The target is an SRPBCC domain-containing protein from Bacteroidota, and the sequence shown may be only one domain of it. The binder is a nanobody. Residues are numbered one after another along each chain.

Target: MKTSTITIEILAPIQAVWKALSTTEGMKAWLDWLKVETDWLQNSPVVFTCFDKKGEILEYKGEKMIFKGIIESKMENKEITFDYPEQLAGIIKERYTLNEINAGATSVSFTQTCTDEKAQSQEEDQKQLMEMLKTKLEEK
Starting binder: QVQLQESGGGLVQAGGSLRLSCAASGNTDSINRMGWYRQAPGKEREFVAGIMQDIITYADSVKGRFTISRDNAKNTVYLQMNSLKPEDTAVYYCAAGPWGFFAYYWGQGTQVTVSS

All structures and outcomes here are computed, not measured, so experiments could tell a different story.

In the starting pose, CDR3 does most of the greasy work. W99, F101 and F102 sit among the target's W33, C50, L58, F67, M65, A89, I91 and L129, while P98, A103 and Y105 touch L58 or Y60. In CDR2, M52 and I55 lie along a target helix near Q128, E131 and M132, and T57 hydrogen-bonds to E124. In CDR1, R33 forms a salt bridge with the target's D125, and D29 forms one with K54. Framework residues Y37, R45 and F47 reach S121, Q120 and E124. This design is the first baseline.

### Round 1: positions 57, 101 and 102

What if T57→P in CDR2 joins F101→L and F102→L in CDR3? The set ranks lower than the baseline, which stays as it is. Before, T57 hydrogen-bonds to the target's E124, and the two phenylalanines fill the greasy patch around W33 and F67. Afterward the model finds no pose it trusts, so there are no new contacts to compare. One possible reason is that leucine, though greasy, lacks the aromatic ring, but the three replacements cannot be separated.

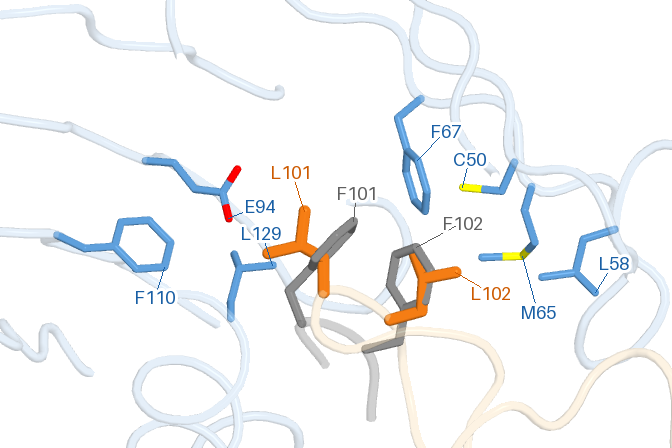
F101→L and F102→L, old side chains in gray and new ones in orange, with target residues C50, L58, M65, F67, E94, F110 and L129 in blue. Here and below, any dashes link polar atoms that lie close in one sampled model; the description keeps to bonds found in a majority of the models.

### Round 2: positions 99, 100 and 103

What do W99→Y, G100→P and A103→L do together in CDR3? The trio ranks higher and becomes the new baseline, with all three replacements carried forward. Y99 keeps the contact with the target's W33 but gives up C50 and L58. P100 now rests against L129, where glycine had only slight contacts nearby. L103 trades A103's contacts with Y60, including a backbone hydrogen bond, for M65 and A89. The added greasy surface at 100 and 103 may outweigh what is lost at 99, though no single replacement earns the credit.

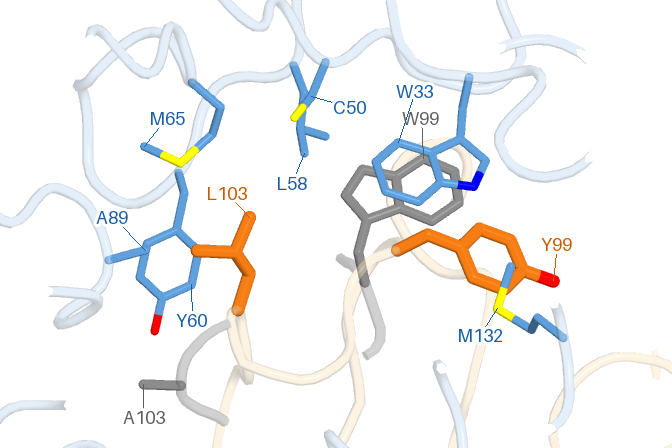
W99→Y and A103→L beside target residues W33, C50, L58, Y60, M65, A89 and M132.

### Round 3: positions 99, 102 and 103

How does the baseline respond to Y99→V, F102→D and L103→M, all in CDR3? It becomes a poorer predicted binder, so the baseline stands. V99 touches W33, C50 and M65, and M103 keeps M65 and A89 while adding Y60, so neither looks starved of contact. D102 loses F102's contact with F67, gains a hydrogen bond to S121, and places a negative charge near the target's D125. That repulsion is a plausible cost, but it was not tested alone.

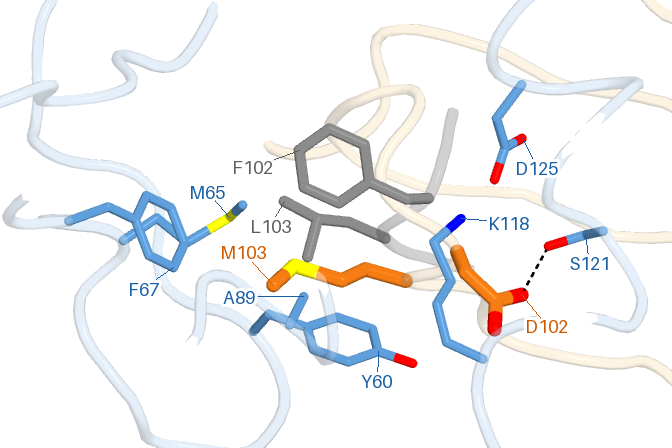
F102→D and L103→M with target residues Y60, M65, F67, A89, K118, S121 and D125.

### Round 4: positions 52, 55 and 105

Do M52→Y and I55→K in CDR2, with Y105→M in CDR3, change the ranking? Hardly: the result is about level with the baseline, which is kept. Y52 still rests against the target's M132, and M105 still meets Y60. K55 gains a salt bridge with E131, where I55 had no lasting contact in this pose. Opposite charges suit each other there, yet the prediction shows no net gain. L103 also loses A89, which may offset part of it.

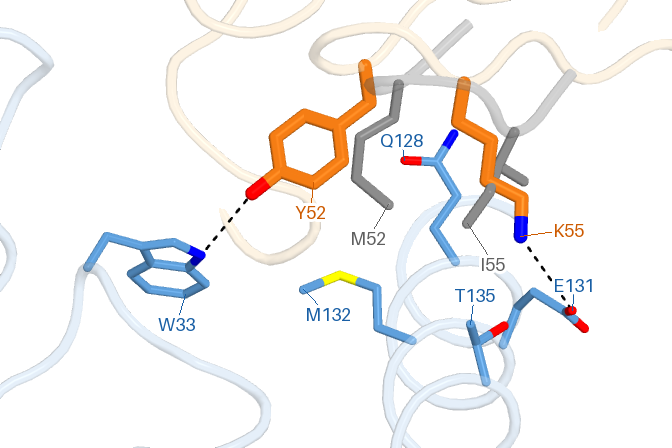
M52→Y and I55→K near target residues W33, Q128, E131, M132 and T135.

### Round 5: positions 98, 101 and 102

What follows from P98→L, F101→G and F102→N in CDR3? The combination is computed to be unfavorable, and the baseline remains. L98 keeps L58 and adds M65, while G101, like F101 before it, makes only slight contacts. N102 swaps the greasy contact with F67 for a hydrogen bond to K118, and F102's backbone hydrogen bond to D125 disappears. The whole pose also shifts. A polar side chain probably suits the F67 area less well than an aromatic one, but the shift blurs the comparison.

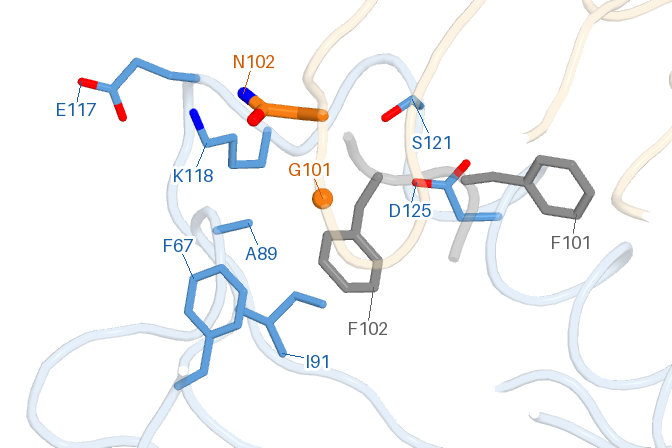
F101→G and F102→N with target residues F67, A89, I91, E117, K118, S121 and D125.

### Round 6: position 57

What does T57→I do on its own in CDR2? It is a better predicted binder than the baseline, and I57 is carried forward. T57 has only a slight contact with the target's Q128 in this pose; I57 lies against both K127 and Q128. As the only replacement, it can be credited with the gain. The larger, greasier side chain likely covers more of those two residues. Elsewhere the changes are mixed: Y99 gains L58 and a hydrogen bond to the backbone of F51, while R33 comes near the like-charged K118.

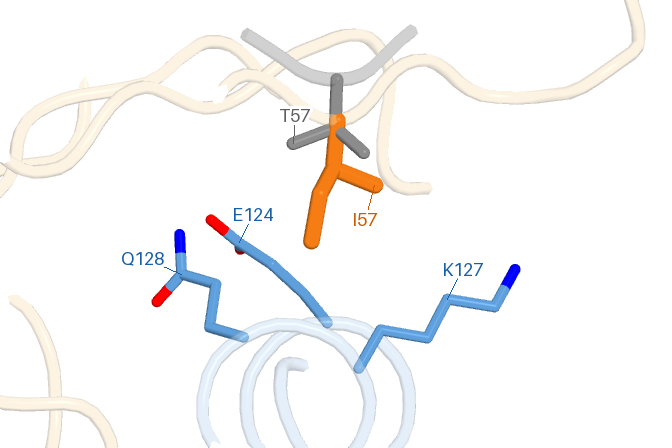
T57→I beside target residues E124, K127 and Q128.

### Round 7: positions 32, 57 and 101

What happens with N32→Y in CDR1, I57→V in CDR2 and F101→G in CDR3? The trio ranks far higher, and all three replacements enter the baseline. Y32 rests against the target's D52 and K53 and hydrogen-bonds to the backbone of K53, where N32 offered little. V57 keeps K127 but drops Q128. G101 gives up F101's broad greasy contact with W33, L34, L88, I91 and L129, and its backbone now hydrogen-bonds to D125. R33 also gains a salt bridge with E124 and is no longer near K118. That better charge pairing may help, but the credit cannot be divided.

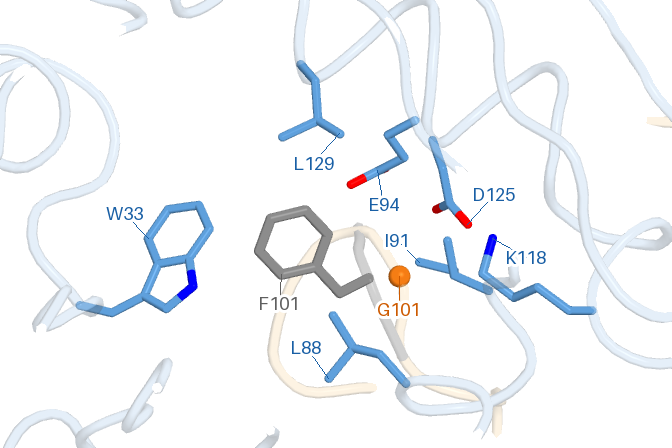
F101→G with target residues W33, L88, I91, E94, K118, D125 and L129.

### Round 8: positions 55, 97 and 102

How do I55→V in CDR2 and G97→A and F102→G in CDR3 fare together? They rank lower, leaving the baseline unchanged. V55 holds E131 and M132 and adds T135, plus a backbone hydrogen bond to Q128. A97 has no lasting contact. G102 forms a backbone hydrogen bond to D125 but loses F102's contacts with C50, L58, Y60, M65 and F67. Removing that aromatic side chain is a likely cost, although the pose shifts and R33 loses E124 as well.

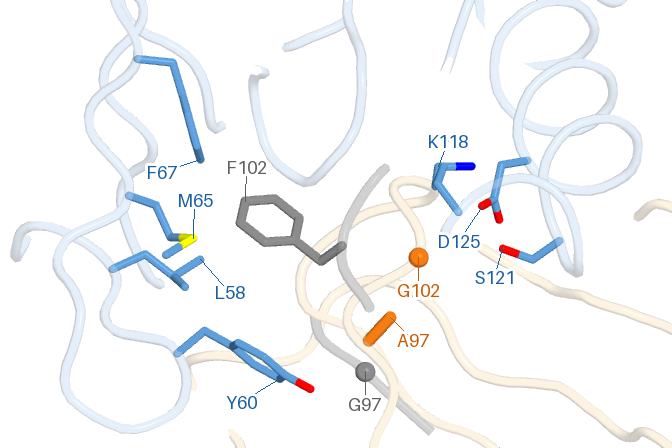
G97→A and F102→G with target residues L58, Y60, M65, F67, K118, S121 and D125.

### Round 9: positions 55, 57 and 104

Can the baseline take I55→V and V57→I in CDR2 with Y104→R in CDR3? The prediction puts this set far lower, and the baseline holds. V55 and I57 both touch more of the target's helix than before. R104 forms a salt bridge with D125 but gives up Y104's contacts with S121 and E124. Meanwhile R33 loses its salt bridge with E124, and Y37 and F47 lose contacts too. Those losses may matter, but they do not clearly account for so large a drop.

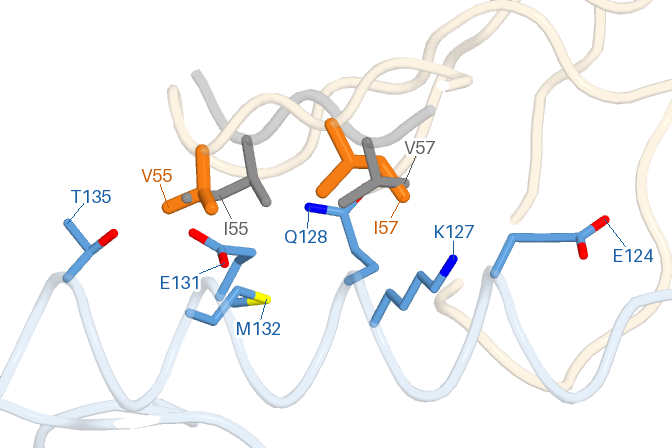
I55→V and V57→I with target residues E124, K127, Q128, E131, M132 and T135.

### Round 10: positions 32, 55 and 57

And if Y32→F in CDR1 accompanies I55→V and V57→I? The result is a far poorer predicted binder, so nothing is carried forward. F32 still lies against D52 and K53 but cannot make Y32's side-chain hydrogen bond to the backbone of K53, since it has no hydroxyl. V55 keeps its old contacts, and I57 adds Q128. As in the previous round, R33 loses E124. The missing hydroxyl is one plausible cost among several.

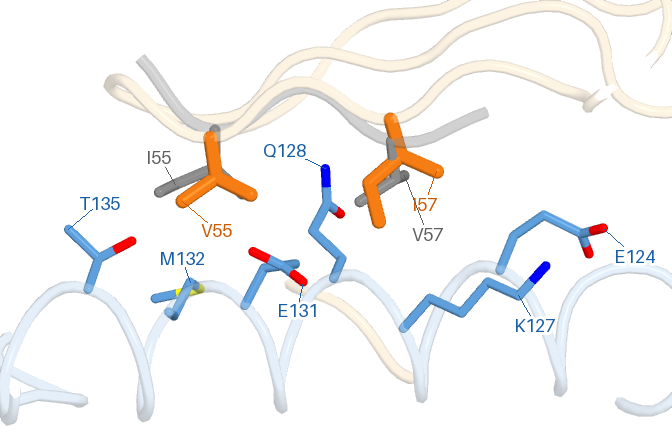
I55→V and V57→I, in the set with Y32→F, with target residues E124, K127, Q128, E131, M132 and T135.

### Round 11: positions 50, 101 and 104

What if G50→D in CDR2 meets G101→W and Y104→I in CDR3? Together they are computed to be strongly unfavorable, and the baseline stays. D50 puts a negative charge close to the target's E124, a likely source of repulsion. W101 gains plenty of greasy contact, with W33, L34, C50 and I91. I104 touches Y60 but loses Y104's hydrogen bond to E124. The pose shifts, and Y32 loses its contacts with D52 and K53.

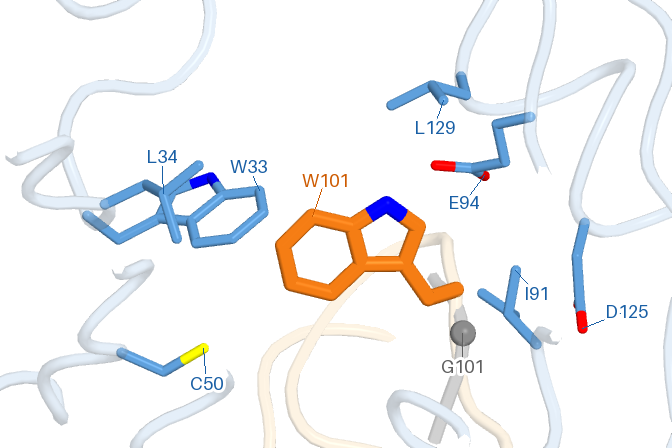
G101→W with target residues W33, L34, C50, I91, E94, D125 and L129.

### Round 12: positions 100, 101 and 102

How does CDR3 handle P100→Y, G101→Q and F102→V side by side? It ranks far lower, and the baseline is retained. In the baseline, P100 touches W33, D125, Q128 and L129, G101 has its backbone hydrogen bond to D125, and F102 fills the greasy patch from C50 to F67. The new model offers no trustworthy pose, so the contacts cannot say which replacement does the harm.

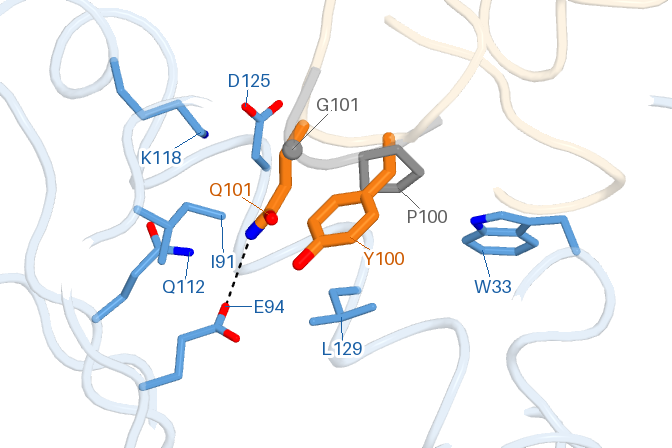
P100→Y and G101→Q with target residues W33, I91, E94, Q112, K118, D125 and L129.

### Round 13: positions 55, 58 and 59

What becomes of CDR2 with I55→Y, Y58→D and A59→W? This version ranks far below the baseline, which does not change. I55 had rested against E131 and M132, and Y58 had a backbone hydrogen bond to K127. None of the three new residues keeps a lasting target contact. R33 loses E124, while E44 picks up a salt bridge with the distant-in-sequence K2. The contacts show a lost footing, not which replacement caused it.

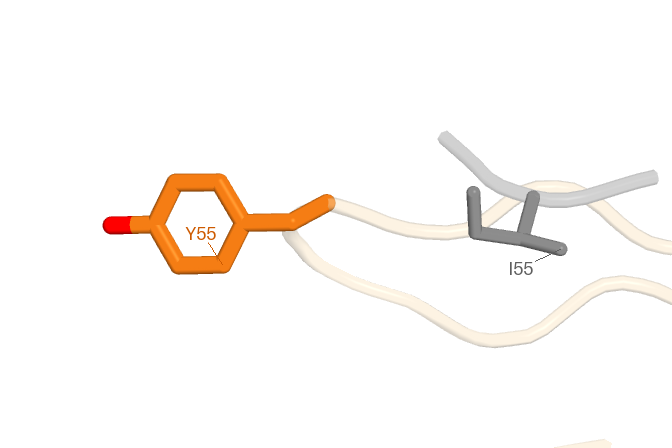
I55→Y, with the old binder laid onto the new pose; no target residue is close enough to be drawn.

### Round 14: positions 55, 57 and 98

Does P98→L in CDR3 sit well with I55→V and V57→I in CDR2? The set is a far poorer predicted binder, and the baseline stands. L98 keeps P98's contacts with L58 and Y60, while V55 and I57 gain contacts along the helix. Yet the pose shifts, R33 loses E124, and F47 loses E123. Local contact looks ample, so it does not explain the size of the fall.

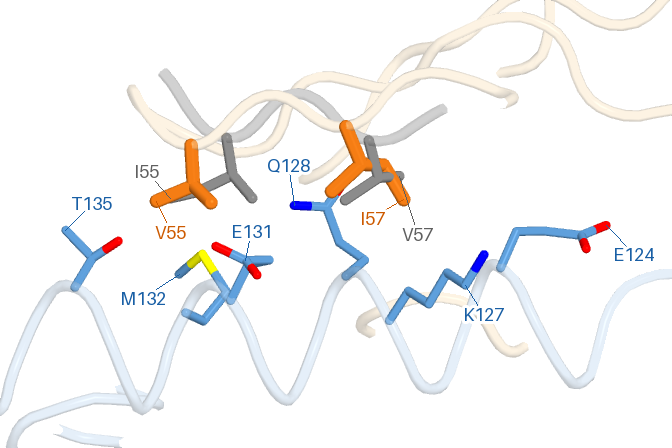
I55→V and V57→I, in the set with P98→L, with target residues E124, K127, Q128, E131, M132 and T135.

### Round 15: position 50

What does G50→S do alone in CDR2? It ranks far lower, so G50 stays. Glycine makes only slight contacts with the target's E124 and Q128; serine hydrogen-bonds to both. At the same time Y37 loses S121 and E124, and F47 loses E123. Even a small added side chain may disturb this close-fitting spot, at a cost the new hydrogen bonds do not repay.

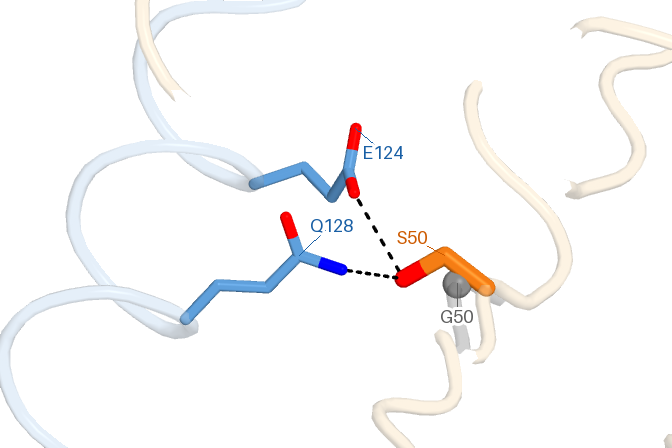
G50→S with target residues E124 and Q128.

### Round 16: positions 33, 59 and 105

What if R33→H in CDR1, A59→Q in CDR2 and Y105→N in CDR3 arrive together? They are computed to be far less favorable than the baseline, which is kept. R33 had salt bridges with E124 and D125 and a hydrogen bond to Q128; Y105 had rested against Y60 and K61. No reliable pose emerges to show what replaces them. Histidine's weaker positive charge is a plausible part of the loss, not a proven one.

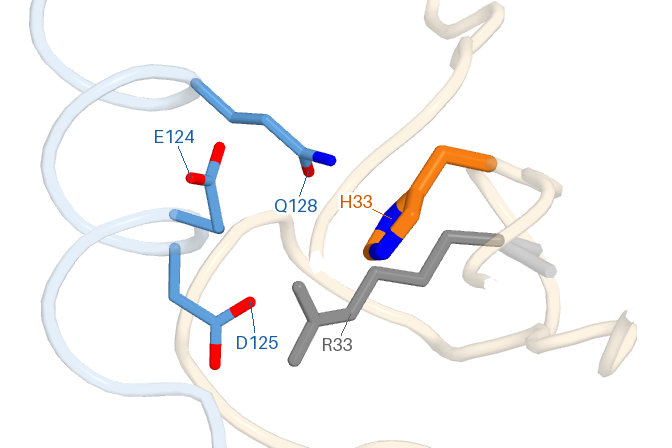
R33→H with target residues E124, D125 and Q128.

### What this target wants from a binder

The overall best is the design from round 7, predicted to rank far above the start.

Final binder: QVQLQESGGGLVQAGGSLRLSCAASGNTDSIYRMGWYRQAPGKEREFVAGIMQDIIVYADSVKGRFTISRDNAKNTVYLQMNSLKPEDTAVYYCAAGPYPGFLYYWGQGTQVTVSS

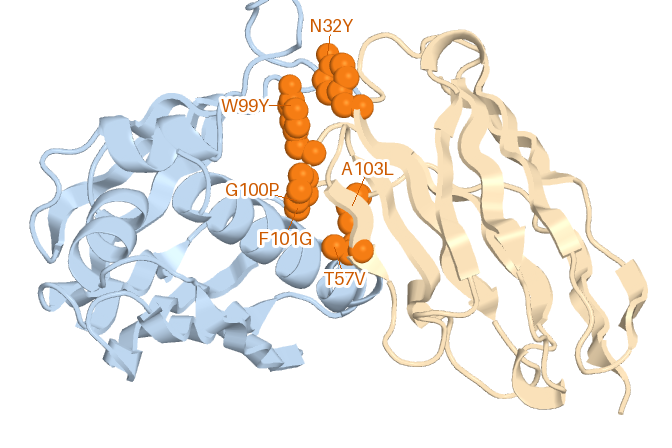
The whole final complex, target in pale blue and binder in pale orange, with side chains that differ from the start as orange spheres.

The predictions favor a positive charge at 33, facing the target's E124 and D125, and a greasy aromatic at 102, against C50, L58, M65 and F67. Every set that replaces F102 ranks lower, though never with F102 changed alone. Tyrosines at 32, 99 and 104 combine ring contact with hydrogen bonds, and P100 and L103 belong to a set that ranks higher.

At 57, a greasy side chain against K127 is favored: isoleucine beats threonine in a clean test. Valine arrives in the best set, but its own share is unknown. Returning to isoleucine ranks far lower each time, always alongside I55→V. At 55, isoleucine is the safe choice, while lysine appears in a set that merely breaks even. At 101, glycine's value depends on its surroundings, since it appears in both a lower-ranked and a far higher-ranked set.

The clearest warning is at 50: keep glycine, because serine alone ranks far lower. Negative charge near E124 or D125 also looks unwise. Finally, extra local contacts are no guarantee; several sets gain them while R33 loses E124, and still rank far lower.